Designing a minibinder for H/ACA ribonucleoprotein complex subunit 2

The target is H/ACA ribonucleoprotein complex subunit 2: MASESAAWPLADAALEQELLDMVQQCSHYRQLKKGANEATKSLNRGVSELIVLAADTTPLAILLHLPLLCEDKNVPYVYVKSKIALGRACGVSRAVIAASITSNEGSELANSIRTLREKVERLAI

The starting minibinder is: DWYYDQTALFEHFKEEFEDLIEEAPDVLPVYEEMLEDYKKVKNKKTFIKAMEKAIKKLHKVYLDIDFKI

Co-folded model of the target and the binder:
């Protein structure tokens, strides 16, 4: 089980699978930025729709600036349990601790991304 | 407005800093300063500034590595 204390909010198993599936699709459609630095850039540029973080990042402190930036930029964010699983969803063989799903109005994924954002927005405090 | 409760978010950050102090005592002064700065928070912008400051100092004390993943 990933760290419970600072990795909040954490997706349950069903939402996690939806998130990882969406990350994989976005990678295929080139609507994904991988890694903490690229996620930070996408947030500052205003092109990020949703940020996915890995709860088993050690130490978690290395990514805590991302929740703050998401709050500042009004972008939803959520943790999944495993950085290895997130890396696989991103299409790489290494761990990925953060990924940014980016805007594309012409994308076939736009409606699915909107639905997923709404699910993330409804997570309890 | 907030996506998540500011108080809940702060408590989660606190727990991470507290865990790190056990491994790296040099984190303690950063943690103590973060607690003092939090007392002065009045709104979202001041909260974000206070926490960004604490995290930047934490990174200088504890980390300068491993942002490639």

All structures and binding effects here are predicted, and none is measured.

Q: What does I55S, in the binder's third helix, do to the starting design, our first template?

A: The mutant is predicted to bind more weakly. Ile55 lies against the target's Leu64, His65 and Leu68, a largely hydrophobic stretch of helix. A small, polar serine probably covers it poorly, though the mutant cannot be placed reliably enough to tell.

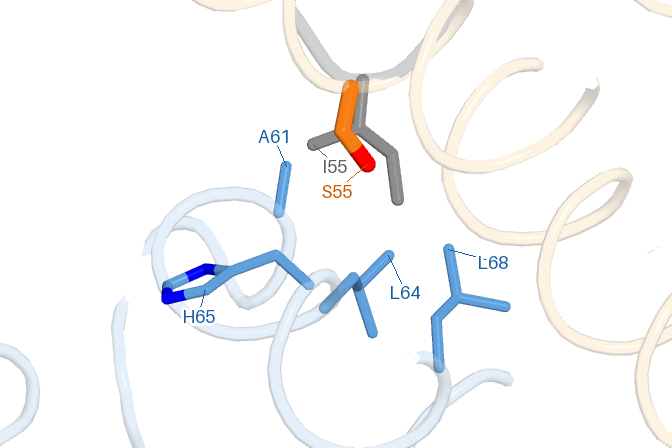
I55S is overlaid on the template's pose, with the old side chain gray, the new one orange, and target residues including Leu64, His65 and Leu68 blue. In every panel, a dashed line is a polar contact in that particular model; the text goes by what most predictions agree on, which may be fewer bonds.

Q: What about Y3K+H12M, both in the first helix?

A: Predicted binding is greatly reduced. In the template, Tyr3 hydrogen bonds with the target's Glu71, Asn74 and Glu121, while His12 bonds to the backbone of target Ser5 and touches Ala6 and Trp8. The mutant has no trustworthy modelled position, and this pair alone cannot tell us which edit is responsible.

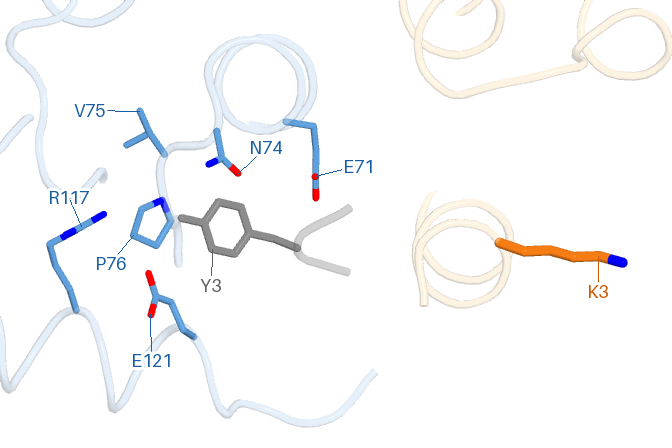
Y3K is overlaid on the template's pose near target Glu71, Asn74 and Glu121.

Q: And H12M by itself?

A: It too is predicted to bind far more weakly, again with an uncertain placement. H12M therefore suffices for a large loss, leaving the effect of Y3K unknown. Methionine cannot reproduce histidine's hydrogen bond to target Ser5, which may matter in this particular template.

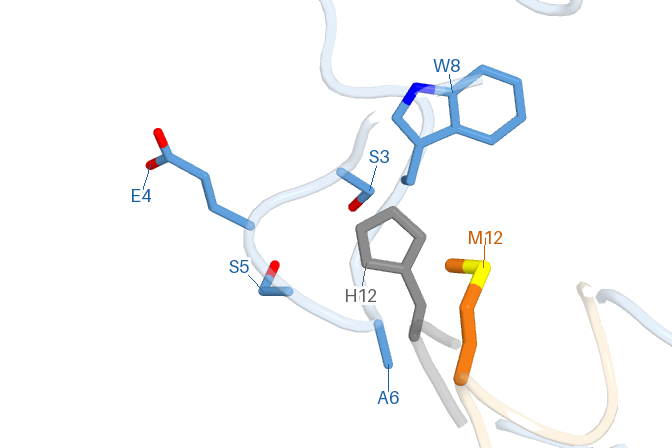
H12M is shown with target Ser5, Ala6 and Trp8.

Q: How does E52D, in the third helix, fare?

A: Predicted binding is sharply reduced, and no dependable complex emerges. Glu52 only grazes the target's Leu68, so the contacts do not explain this. Aspartate keeps the charge but is less favorable in helices, which might contribute.

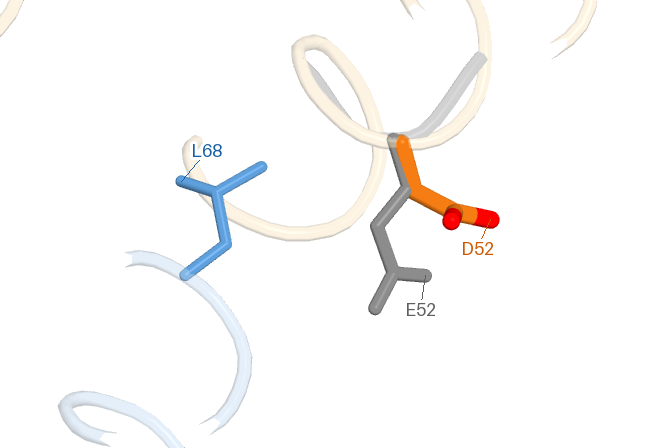
E52D is overlaid on the template's pose beside target Leu68.

Q: What happens with F47G+H59F, in the same helix?

A: This mutant is predicted to bind much more weakly. Phe47 just brushes target Leu68, while His59 hydrogen bonds to the backbone of target Ala61 and rests against Ile62. Phenylalanine cannot make that bond, and glycine may loosen the binder's helix. Either edit could be responsible, and the mutant's placement is too uncertain to help.

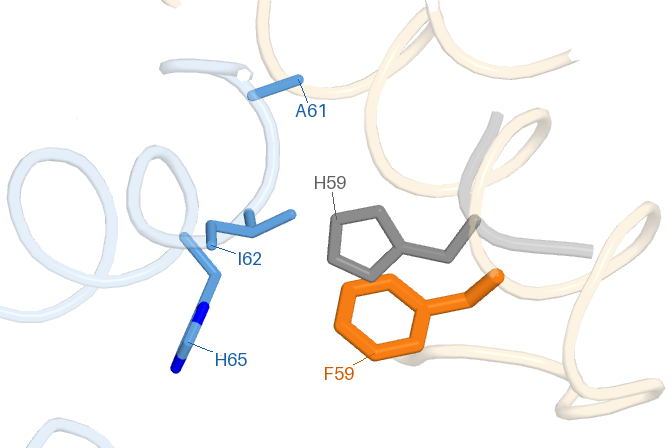
H59F appears with target Ala61, Ile62 and His65.

Q: What does D5I do in the first helix?

A: Predicted binding is greatly improved, and this mutant becomes the template. Asp5 scarcely reaches the target's Trp8, whereas Ile5 settles against both Trp8 and Ala124. A branched hydrocarbon plausibly suits these nonpolar neighbors better than a carboxylate, which prefers water. Nearby, binder Tyr4 gains contact with target Ile125, while binder Tyr3 gives up its hydrogen bonds to Glu71 and Asn74.

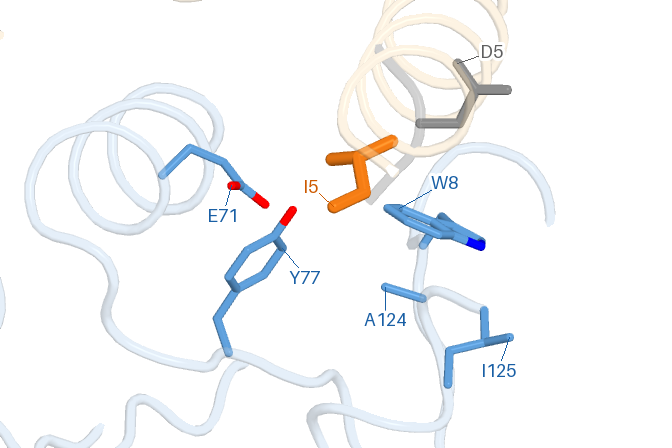
D5I is shown among target Trp8, Ala124 and Ile125.

Q: With Ile5 in place, what comes of Y62V in the third helix?

A: Predicted binding is essentially unchanged, so the template keeps tyrosine. Tyr62 leans on the target's Pro59, while the smaller valine only skims Pro59, Ala61 and Ile62. Binder Leu58 gains contact with Ala61 as binder Leu63 loses Ile62. The aromatic ring seems dispensable here.

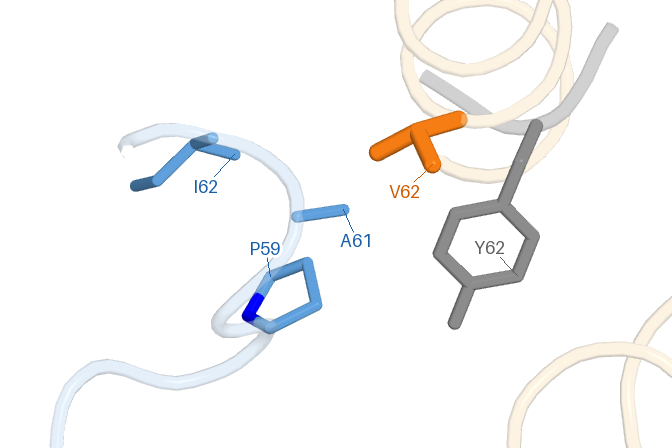
Y62V is drawn beside target Pro59, Ala61 and Ile62.

Q: How about A8K+E16V, in the first helix?

A: The mutant is predicted to bind more tightly, and both edits enter the template. Lys8 touches target Trp8, as alanine does. Val16 gives up glutamate's hydrogen bonds to the backbone of target Leu60 and Ala61, yet stays against both residues and Leu64. A compact nonpolar side chain may suit that patch. Binder His12 also shifts its hydrogen bond from the backbone of target Ser5 to that of Ala6. Neither edit is tested alone, so neither can claim the gain.

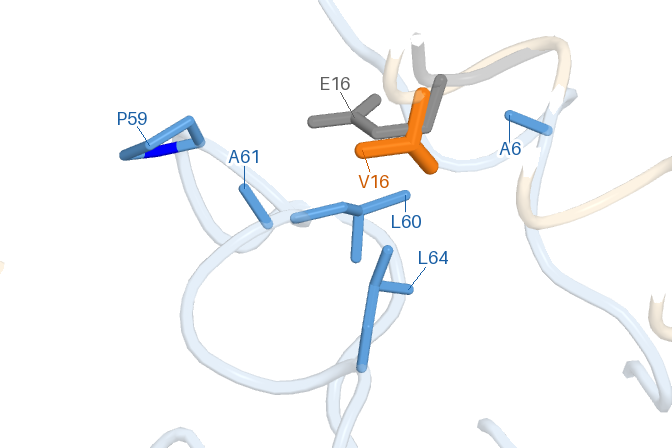
E16V is shown facing target Leu60, Ala61 and Leu64.

Q: What if that position changes again, with V16F?

A: Predicted binding is heavily reduced, and valine stays. Phenylalanine still meets the target's Leu60, Ala61 and Leu64, and also reaches Ala6. However, binder His12 moves its hydrogen bond back to target Ser5, and binder Ile5 loses target Trp8. The bulky ring may disturb how the first helix sits, so an added local contact can carry a cost elsewhere.

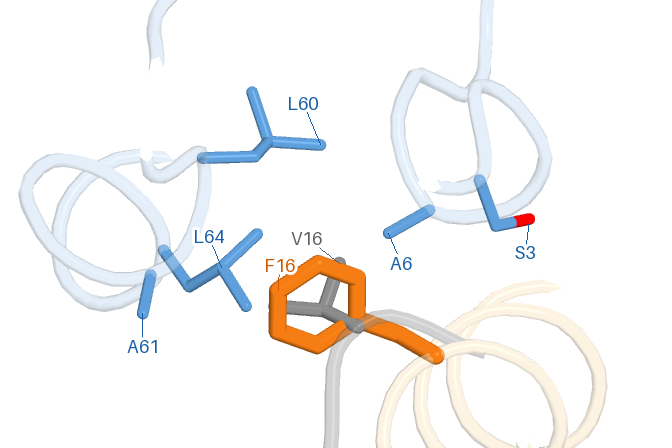
V16F appears with target Ala6, Leu60, Ala61 and Leu64.

Q: Back in the third helix, what does E52K do?

A: Predicted binding is improved, and Lys52 joins the template. Like glutamate, lysine only grazes target Leu68, but it also comes close to target Asp72. Replacing a negative charge with a positive one beside that acid is a plausible benefit, and one E52D does not offer. Farther away, binder Phe67 picks up contacts with the target's Ala36 and Asn37.

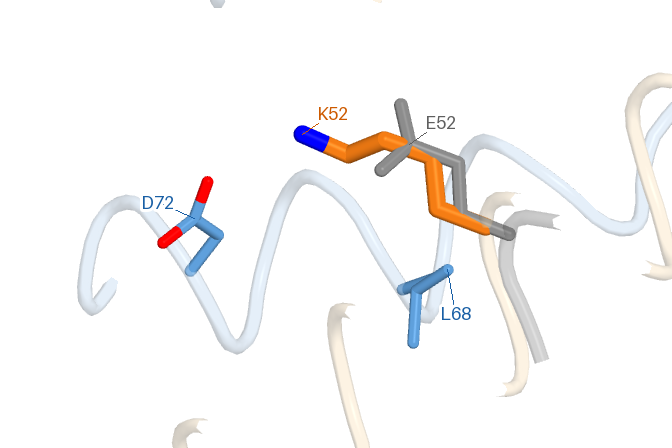
E52K is shown near target Leu68 and Asp72.

Q: What is the effect of E15D, in the first helix?

A: It leaves predicted binding about the same and is not carried forward. Both acids touch the target's Ala6, so the extra length of glutamate appears to matter little.

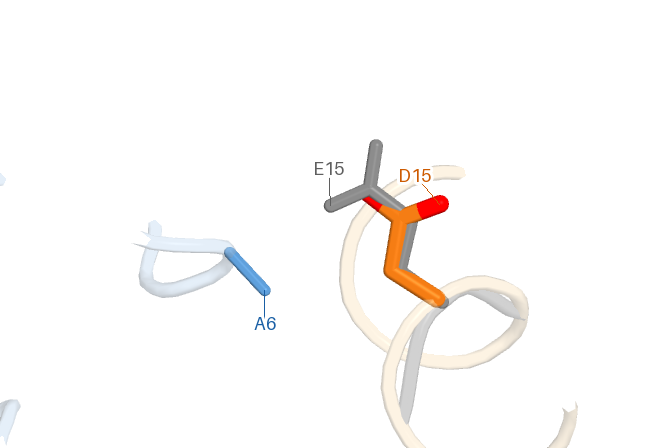
E15D is drawn next to target Ala6.

Q: How does F47D, in the third helix, compare with the template?

A: It is predicted to bind far more weakly. In this template Phe47 rests against target Leu68, and aspartate would put a charge beside that hydrophobic side chain. The mutant's position is unreliable, but both mutants lacking Phe47 fare badly, suggesting that the ring supports the interface, the binder's fold, or both.

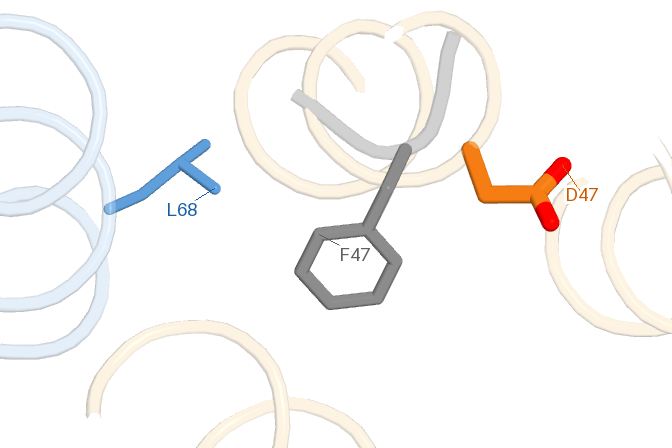
F47D is overlaid on the template's pose next to target Leu68.

Q: What follows from Y4W, near the start of the first helix?

A: There is no real change in predicted binding, and Tyr4 stays. Either ring lies against Ala124 and Ile125 at the target's C-terminus. The larger indole apparently adds nothing that tyrosine does not already supply.

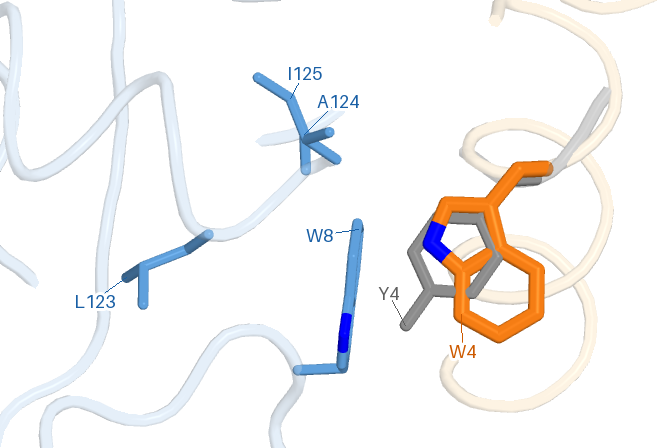
Y4W is shown with target Trp8, Leu123, Ala124 and Ile125.

Q: And H12I, farther along that helix?

A: Predicted binding is roughly unchanged, so the template retains histidine. Here His12 hydrogen bonds to the target's Tyr79 and Ala6 backbone, and touches Ala7, Leu60 and Leu64. Isoleucine meets just Ala6 and Trp8, while binder Ile5 and Leu9 lose their contact with Trp8. The contacts do not explain why this is tolerated when H12M is so costly. Both the replacement and the template differ, but histidine's hydrogen bonds are evidently not always required.

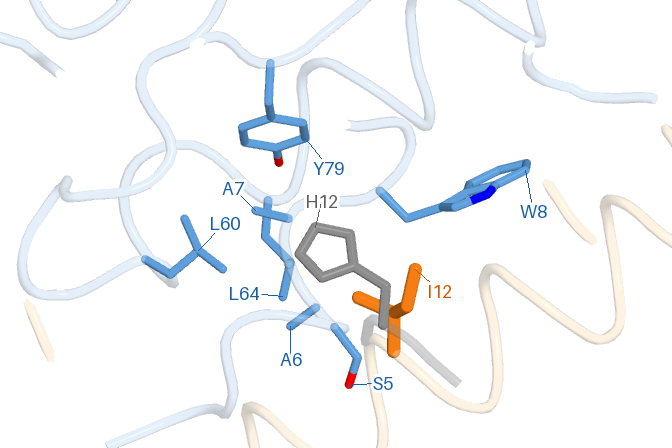
H12I appears among target Ala6, Trp8, Leu60 and Tyr79.

Q: What does the charge reversal E22K do in the first helix?

A: The mutant is predicted to bind about as tightly as the template and is set aside. Neither side chain keeps any lasting contact with the target. Compared with E52K, this suggests that the value of a positive charge depends on where it sits.

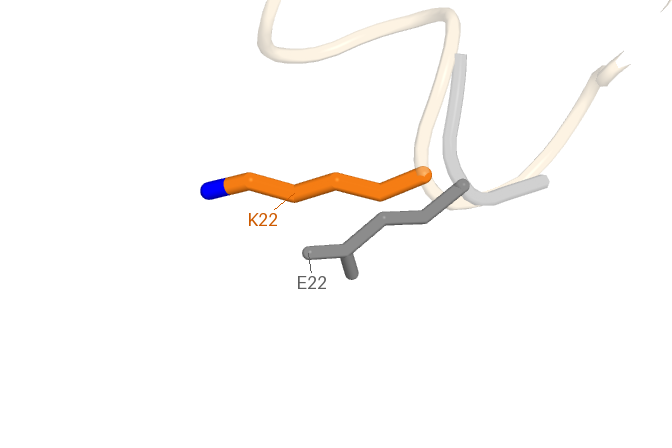
E22K is shown with no target residue close enough to draw.

Q: What about L58W+L63G, in the third helix?

A: Predicted binding is reduced, and the template stands. Trp58 keeps leucine's contact with target Ala61 and adds Ile62, but Gly63 loses the hold that Leu63 has on both. Binder Phe47 and Ile48 also part from target Leu68, and binder His59 loses its hydrogen bond to Ala61. New backbone hydrogen bonds from binder Phe67 to target Ala36 and Asn37 apparently do not compensate. The helix may be sitting differently, though the effects of the two edits cannot be separated.

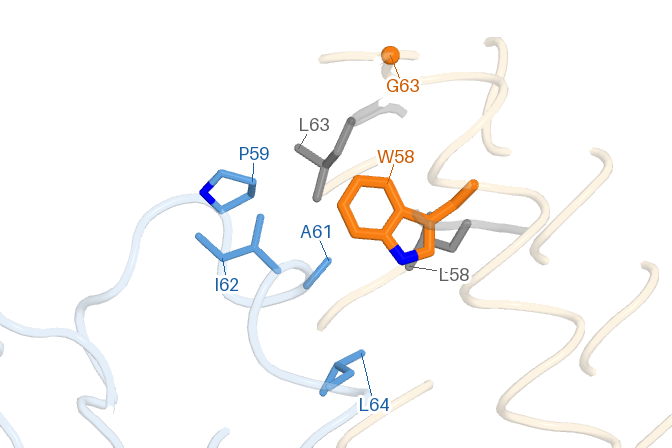
L58W+L63G is shown with target Pro59, Ala61, Ile62 and Leu64.

The best design in the series carries D5I+A8K+E16V+E52K. It has a confidently modelled interface and is predicted to bind far more tightly than the starting design.

Its sequence is: DWYYIQTKLFEHFKEVFEDLIEEAPDVLPVYEEMLEDYKKVKNKKTFIKAMKKAIKKLHKVYLDIDFKI

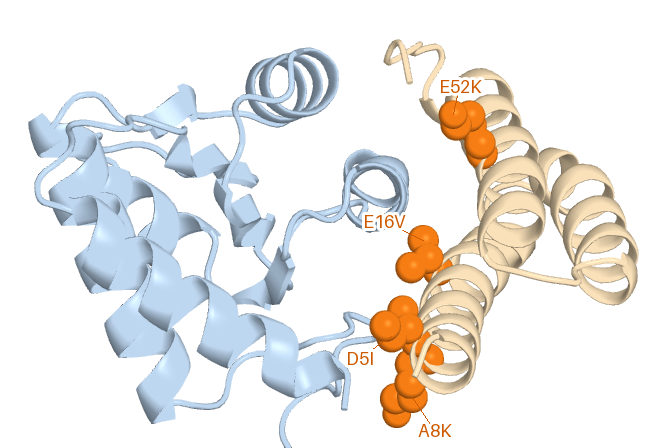
The whole complex shows the target in pale blue and the binder in pale orange, with the side chains of D5I+A8K+E16V+E52K as orange spheres.

The predictions favor a binder that covers two largely nonpolar areas of this target. Around the target's Trp8 and C-terminus, they favor a hydrophobic residue such as isoleucine at binder position 5, with either tyrosine or tryptophan at position 4. Along the target helix from Leu60 to Leu68, they favor keeping the binder's hydrophobic Phe47 and Ile55, and a compact side chain at position 16, where valine is favored in company with Lys8. Binder Phe13, Ile48 and Met51 also line this surface but are not varied.

At the acidic edge formed by target Glu71 and Asp72, the predictions favor positive charge: lysine is preferred at binder position 52, and binder Lys44 makes a modelled salt bridge to Glu71. Binder positions 15, 22 and 62 tolerate the replacements tried, while position 12 calls for care, accepting isoleucine in one template but not methionine in another. The predictions argue against an acid at binder position 5, 47 or 52, a bulky ring at 16, and a small polar residue at 55. Glycine in the third helix is also suspect, though it is only tried alongside other edits.